# Swapping side chains in an antibody against ribosomal protein uL22

Our target is the bacterial large ribosomal subunit protein uL22: MISKAVSKYVRRTPRKVNHVLRTIRGKNVDYAFMLLKTLKQASKDDVSKTLKSAVSNAFEKGFTDSQRIFISQAYSTEGPILKRFKPRAMGRATRRLKRLSHITIILEEKIV

We start from this antibody Fv, numbered sequentially along its heavy (H:) and light (L:) chains: VH: QVQLQQSGPELVKPGASVKMSCKASGYNFRFLVLGWVKQRTGQGLEWIGEIHLFLDKTYYNEKFKDKATLTADKSSNTAYMQLSSLTSEDSAVYFCARIVSRGGTLFYYWGQGTTVTVSS VL: DIELTQSPASLSASVGETVTITCRASGNIDNYLAWYQQKQGKSPQLLVYKASTLADGVPSRFSGSGSGTQYSLKINSLQPEDFGSYYCQHSDYKRPYTFGGGTKLEIK

Predicted complex (target, then binder):
């Protein structure tokens, strides 16, 4: 492992985020950024931000050969459930559950 | 695979400034680390500095900190080096090179060089 | 700052001979040494990195060796195209990066 980035409390469900993460898992970082630009799912932006953070962390450590950097792990986990209210007639409010996610991306260098 | 095309030769007067270019192709410019190297006629190589396009950072050899300024234009895939307050000591060939981290910090791909001649 | 001292400064040899160029570092560089070849009027090109690893496309008659502060580039069975200048470079991850003073290899 050369770098890791975690985005916490992302306002996307783990399922929606994992759908995007699946497309970039195991890919080279150059190619992964290109793939993310082509996706239409809103979750791509949260994933792209996390990937950028992971690559920046690698570059700060001196791992600057982007063609040798690949995504070894990319997953989302369940974060807290955000409880919200929507007012209804007769003073009654209904609870709405907003499931949050934590996104983890781990980069490794491809060794000959 | 990356190709670095440098600007043409410059003939300049002492005290002036010169700005040279290094245009990159065949690689994603946002990930480039471009180094600049000086070579006086019949002499060795000196590292001037480098620009990191992804980090948006520059690093300079202390010897050149007040002489050279490194910039880049991502829209044209072009990096620049400006040399100020030119003297005869600045007459040299200047190379841009892609720095690659592979078992060390390596100057892996080189431009053809830009010759600067400072004449009185 | 690491200083690199190359020797000899110039060298004349015949085609088919074997030559050795040395590079001494002012401190331990832990095999982070690269070698470059520069032919007349051309840009430098990487030959060897991490003291002994050949770059892609470099003929096997080139070899690098050494450790600590003492490093060598050996060229077996010189060919006419080997004429030019050779530079060592301290290639560890610490700035500033420094080059040796060079060795000019003249054939015949």
């Amino acid at each position: 492992m050369i770098s890791k980035a975690v985005s916490k409390y992302v306002r996307r469900t783990p399922r929606k985020v994992n759908h995007v993460l699946r497309t970039i898992r195991g890919k080279n970082v150059d190619y992964a950024f290109m793939l993310l630009k082509t996706l239409k799912q809103a979750s791509k932006d949260d994933v792209s931000k996390t990937l950028k953070s992971a690559v920046s962390n690698a570059f700060e450590k001196g791992f600057t050969d982007s063609q040798r950097i690949f995504i070894s792990q990319a997953y989302s986990t369940e974060g807290p459930i955000l409880k919200r209210f929507k007012p209804r007639a007769m003073g009654r409010a209904t609870r709405r559950l907003k499931r949050l996610s934590h996104i983890t991306i781990i980069l490794e260098e491809k060794i000959v | 695979q990356v190709q670095l095309q440098q600007s043409g030769p410059e003939l300049v007067k002492p005290g002036a400034s010169v700005k040279m270019s290094c245009k990159a192709s065949g690689y994603n410019f946002r990930f480039l680390v471009l180094g600049w190297v000086k070579q006086r006629t019949g002499q060795g190589l000196e590292w001037i500095g480098e620009i990191h396009l992804f980090l948006d950072k520059t690093y300079y050899n202390e010897k050149f900190k007040d002489k050279a300024t490194l910039t880049a234009d991502k829209s044209s895939n072009t990096a620049y080096m400006q040399l100020s307050s030119l003297t005869s000591e600045d007459s040299a060939v200047y190379f841009c090179a892609r720095i690659v981290s592979r078992g060390g910090t390596l100057f892996y791909y080189w431009g053809q060089g830009t010759t600067v001649t400072v004449s009185s | 700052d690491i200083e690199l001292t190359q020797s000899p400064a110039s060298l004349s040899a015949s085609v088919g001979e074997t030559v050795t160029i040395t590079c001494r570092a002012s401190g331990n560089i832990d095999n982070y040494l690269a070698w470059y070849q520069q032919k007349q009027g051309k840009s430098p090109q990487l030959l060897v990195y991490k003291a002994s690893t050949l770059a892609d496309g470099v003929p096997s008659r080139f070899s690098g060796s050494g450790s600590g502060t003492q490093y060598s580039l050996k060229i077996n069975s010189l060919q006419p195209e080997d004429f030019g200048s050779y530079y060592c470079q301290h290639s560890d991850y610490k700035r500033p990066y420094t080059f040796g003073g060079g060795t000019k290899l003249e054939i015949k």

Every structure and binding outcome here comes from computation, and none from measurement.

## H:F54W

Our first variant, H:F54W, scores below the starting design, which remains our reference, the best design so far. In CDR-H2, H:F54 lies against K52, V55, S56 and F59 on a target helix (target residues carry no prefix). With tryptophan, the complex cannot be modelled confidently, perhaps because the double ring needs more room than the helix offers.

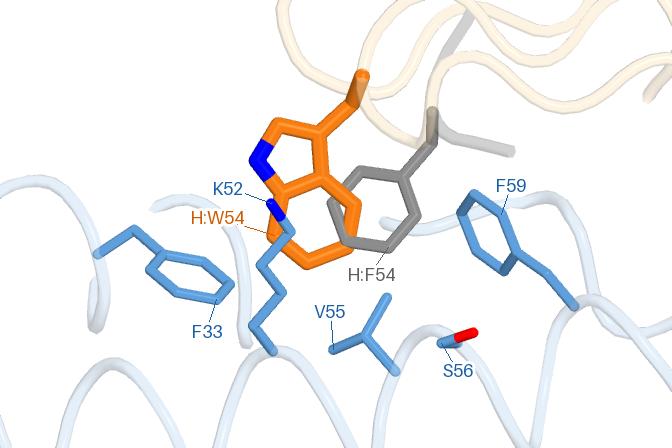
H:F54W, with the old side chain in gray, the new one in orange, and target residues F33, K52, V55, S56 and F59 in blue. Throughout, dashed lines are the polar contacts of just the one model drawn; only those that persist from model to model count as bonds in the text.

## H:F54Y

Tyrosine at the same position, H:F54Y, is predicted to weaken binding. It adds only a hydroxyl, yet no reliable arrangement emerges. A plausible reading is that this patch prefers a ring with a bare, nonpolar tip.

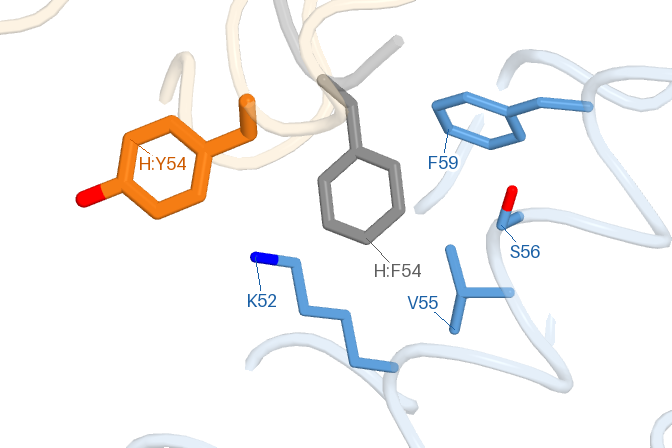
H:F54Y beside target residues K52, V55, S56 and F59.

## H:R30K and H:L55F

Together, H:R30K and H:L55F underperform the reference in silico. H:R30, in CDR-H1, sits near the target's positive K37, and lysine keeps that like charge. H:L55, in CDR-H2, rests on S56, F59 and E60, where a ring may fit awkwardly. The new model is uncertain, and we cannot separate the two swaps.

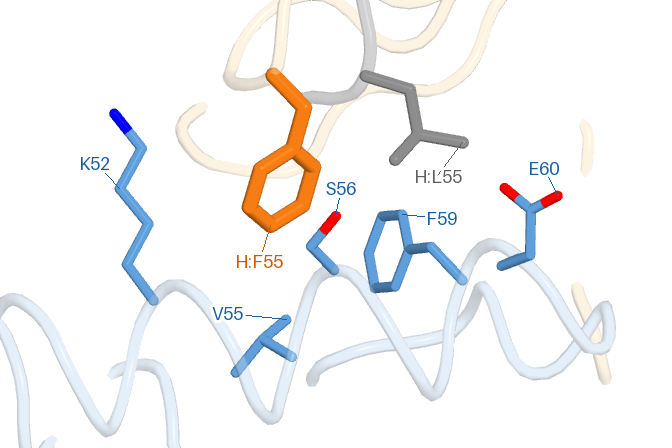
H:L55F with target residues K52, V55, S56, F59 and E60.

## H:H52N and H:L106T

With H:H52N and H:L106T, predicted binding is improved, and this variant becomes the reference. In CDR-H2, H:H52 only grazes T64, and the asparagine only grazes F59. Position H:106, in CDR-H3, has no lasting target contact either way.

The differences appear elsewhere. H:Y27 gains a hydrogen bond to D30, L:Y93 settles against G62, and H:S101 trades a hydrogen bond to the backbone of G62 for one to that of D65. Meanwhile, H:V100 loses contact with D65. The loops may be resettling, but neither swap can take the credit alone.

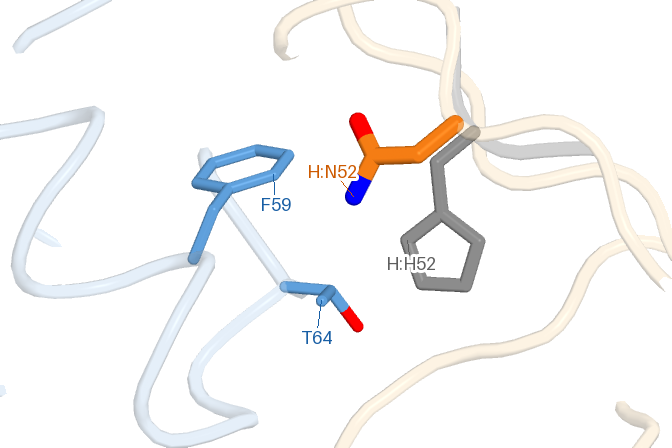
H:H52N near target residues F59 and T64.

## H:F54Y with H:N52 and H:T106 in place

On this background, H:F54Y scores far below the reference. The phenylalanine now touches F33 as well as K52, V55, S56 and F59, while the tyrosine variant cannot be placed with confidence. Burying a hydroxyl in such surroundings is probably costly.

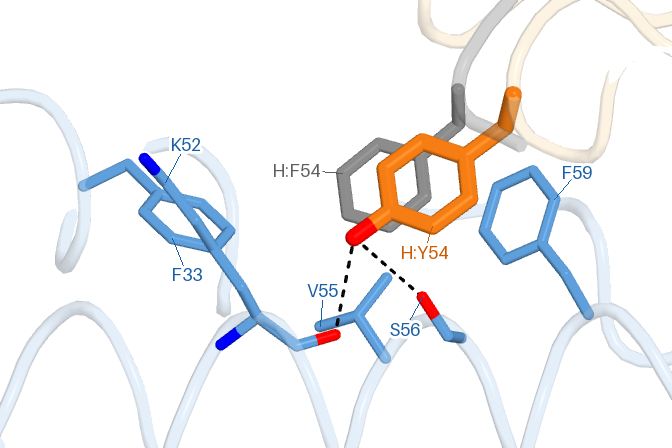
H:F54Y among target residues F33, K52, V55, S56 and F59.

## L:Y93S

Over in CDR-L3, L:Y93S leaves predicted binding essentially unchanged. Serine gives up the contact with G62, while H:V100 regains D65 and H:S101 shifts a hydrogen bond from the D65 backbone back to G62. The ring's contribution seems small or easily offset. The reference keeps its tyrosine.

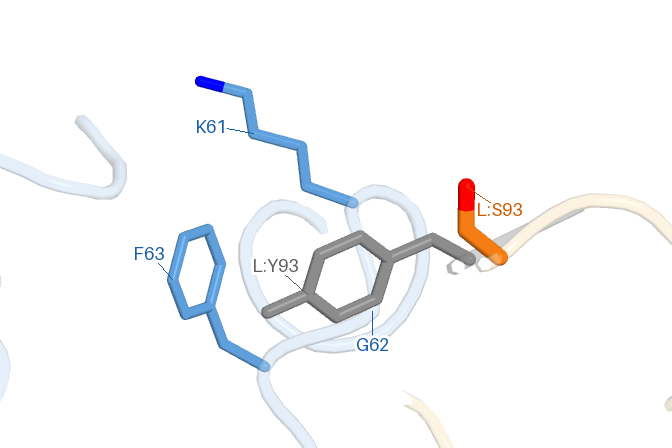
L:Y93S next to target residues K61, G62 and F63.

## H:N52W

The swap H:N52W is expected to hurt badly. Asparagine merely brushes F59, and tryptophan yields no trustworthy complex. So a light contact need not mean spare room: a large ring here may crowd the target or the neighboring loops.

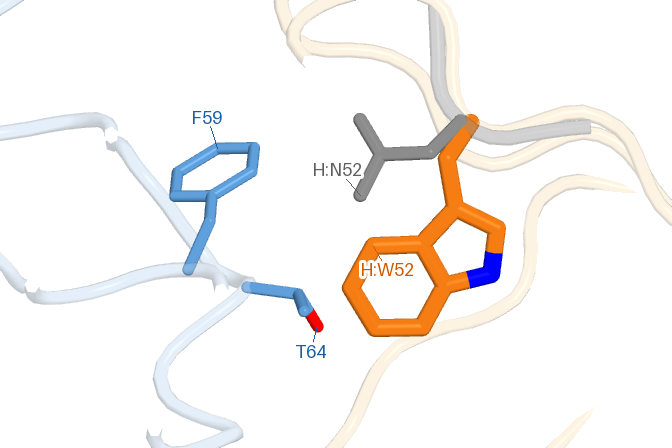
H:N52W with target residues F59 and T64.

## H:Y27Q and H:L55V

Combine H:Y27Q with H:L55V, and predicted binding is sharply reduced. In CDR-H1, H:Y27 hydrogen-bonds to D30 and S66 and leans on Q67, while H:L55 covers S56, F59 and E60. Glutamine lacks the ring and valine has less reach, so either could be responsible. The model is too uncertain to show what survives.

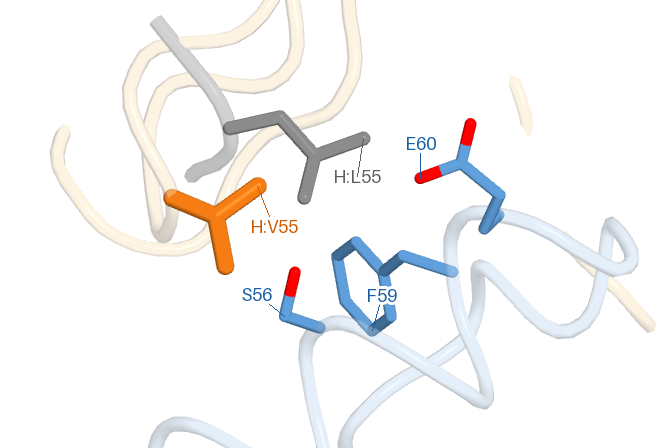
H:L55V facing target residues S56, F59 and E60.

## H:S101E

In CDR-H3, H:S101E is predicted to weaken binding greatly. Serine nestles against a target loop, touching F63 and making hydrogen bonds with T64 and the D65 backbone. We get no dependable structure with glutamate. It is probably too long for this close approach, and its charge may be unwelcome near D65.

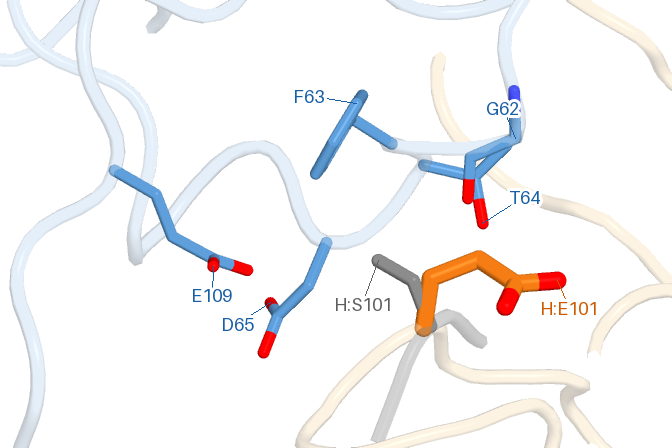
H:S101E with target residues G62, F63, T64, D65 and E109.

## H:F31S

The H:F31S variant underperforms in silico by a wide margin. This CDR-H1 phenylalanine lies across D30, F33 and S66, and with serine the antibody finds no convincing placement. The likely cost is the broad nonpolar surface that the ring buries.

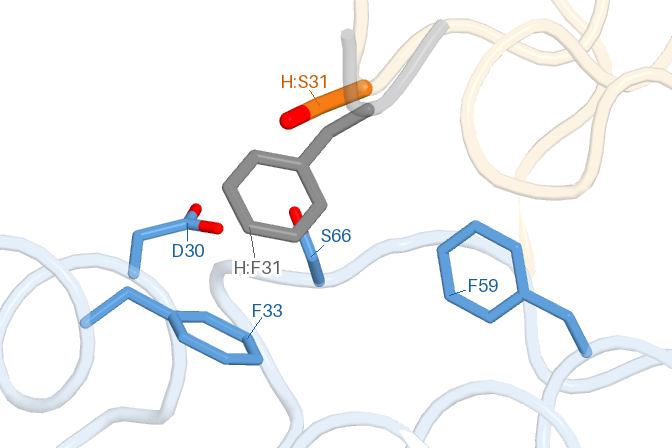
H:F31S beside target residues D30, F33, F59 and S66.

## H:V33M

Two residues along, H:V33M scores far below the reference. Valine sits against F59 and T64, whereas methionine leaves the binding geometry unresolved. That suggests a space suited to a short side chain, where being hydrophobic is not enough.

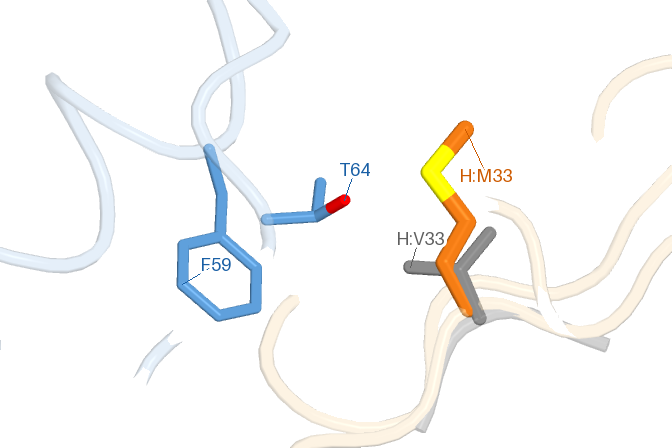
H:V33M against target residues F59 and T64.

## H:L53Q

Back in CDR-H2, H:L53Q is expected to help, and we carry it into the reference. Neither leucine nor glutamine holds a contact with the target. Elsewhere, H:V100 returns to D65 and H:Y27 loses its hydrogen bond to D30. These contacts do not readily explain the gain.

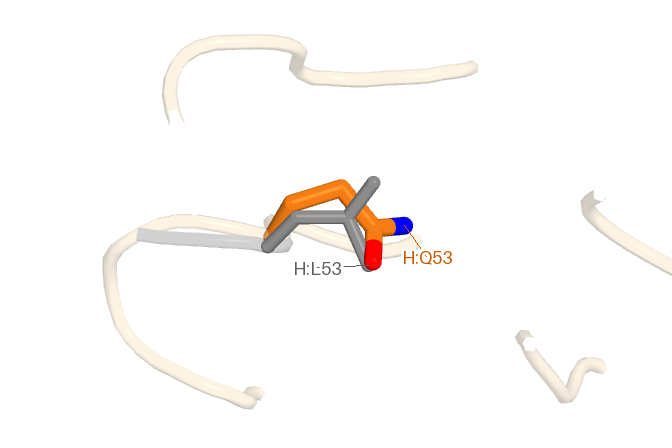
H:L53Q, with no target residue close enough to be drawn.

## H:L55R and H:Y59I

Pairing H:L55R with H:Y59I, both in CDR-H2, greatly reduces predicted binding. H:L55 rests on S56, F59 and E60, while H:Y59 only skims E60. It is tempting to blame the more involved position, but with two swaps and no reliable model, we cannot assign the loss.

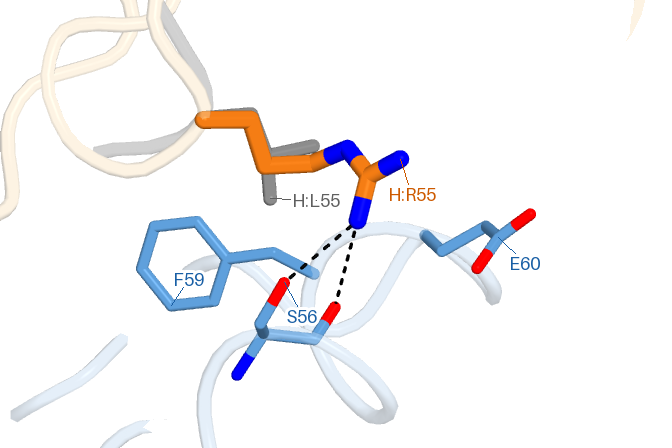
H:L55R near target residues S56, F59 and E60.

## L:Y49F

In the light-chain framework, L:Y49F scores below the reference. Tyrosine just reaches R68, and phenylalanine makes no consistent target contact. The hydroxyl may support that edge of the interface or a nearby antibody loop, though so faint a contact is a thin explanation.

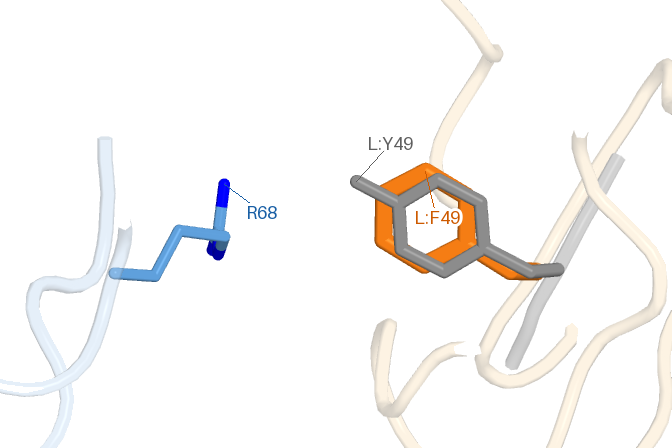
L:Y49F and target residue R68.

## H:S101G

The swap H:S101G is predicted to strengthen binding greatly, giving us a new reference. Glycine keeps its own backbone hydrogen bond to T64 but drops serine's contact with F63 and its bonds to the backbone of T64 and D65. Nearby, H:F31 gains contact with F59.

How can losing hydrogen bonds help? Perhaps glycine's small size and backbone freedom let CDR-H3 sit more comfortably against the target loop. That would also fit the poor result with glutamate.

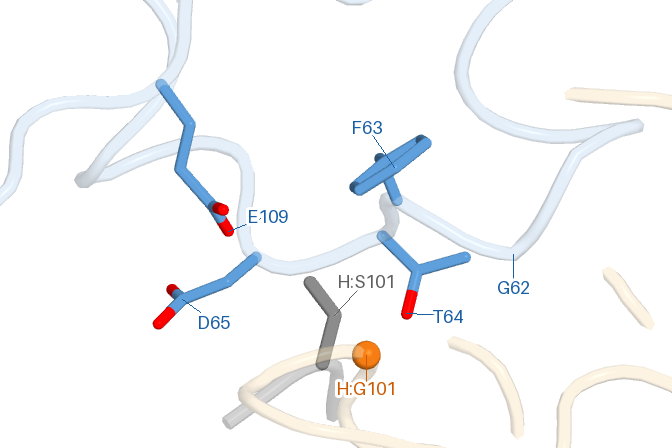
H:S101G alongside target residues G62, F63, T64, D65 and E109.

## H:F54Y with H:Q53 and H:G101 in place

Against this reference, H:F54Y underperforms heavily in silico. This time we can inspect the new contacts. Tyrosine stays against V55, S56 and F59 and hydrogen-bonds to the K52 backbone, but loses phenylalanine's packing with F33 and K52. Apparently the new bond does not repay the lost fit.

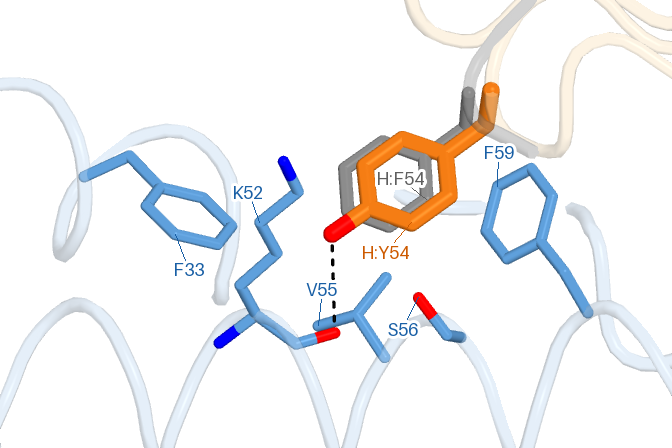
H:F54Y surrounded by target residues F33, K52, V55, S56 and F59.

## H:L55R

On its own, H:L55R is expected to hurt. Arginine keeps leucine's contacts with S56, F59 and E60, and adds a hydrogen bond to S56 and a salt bridge to E60. But H:K57 loses its own bridge to E60. We seem to be just moving a salt bridge, while paying to draw a charged group partly out of water.

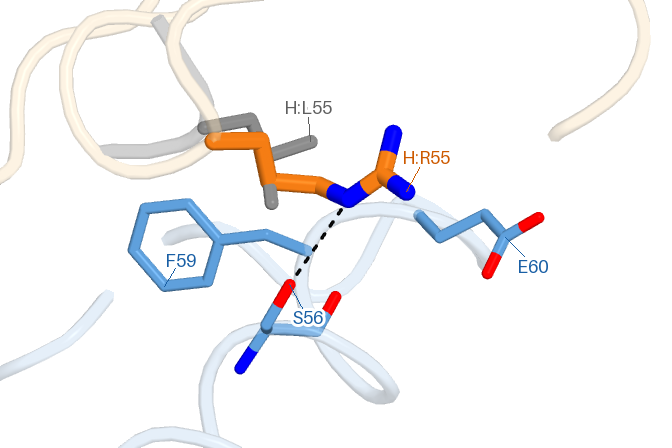
H:L55R with target residues S56, F59 and E60.

## H:H52N, H:L53Q, H:S101G and H:L106T together

The best design carries these four swaps and scores far above the start, with a confidently predicted interface: VH: QVQLQQSGPELVKPGASVKMSCKASGYNFRFLVLGWVKQRTGQGLEWIGEINQFLDKTYYNEKFKDKATLTADKSSNTAYMQLSSLTSEDSAVYFCARIVGRGGTTFYYWGQGTTVTVSS VL: DIELTQSPASLSASVGETVTITCRASGNIDNYLAWYQQKQGKSPQLLVYKASTLADGVPSRFSGSGSGTQYSLKINSLQPEDFGSYYCQHSDYKRPYTFGGGTKLEIK

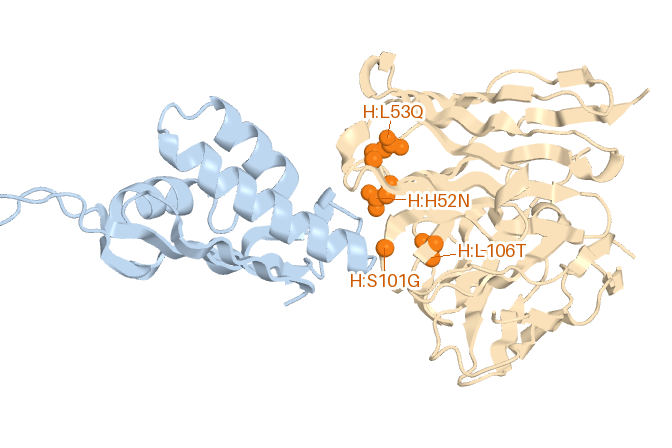
The whole final complex, with the target in pale blue, the binder in pale orange and the side chains that differ from the start as orange spheres.

So what does uL22 want from a binder? The predictions favor well-fitted nonpolar side chains around the target's F33 and F59: phenylalanine at H:31 and H:54, a compact valine at H:33 and leucine at H:55. Around them, the model keeps H:Y27 hydrogen-bonded to S66 and H:K57 paired with E60, though neither is tested alone. Against the target loop, glycine is favored at H:101, where its backbone meets T64.

At the margins, the predictions prefer glutamine at H:53, tyrosine at L:49, and the small polar pair H:N52 and H:T106. They argue against extra bulk at H:33 or H:52, a hydroxyl or larger ring at H:54, losing the ring at H:31, arginine at H:55 and glutamate at H:101. On this surface, they appear to reward a comfortable fit more than added polar contacts.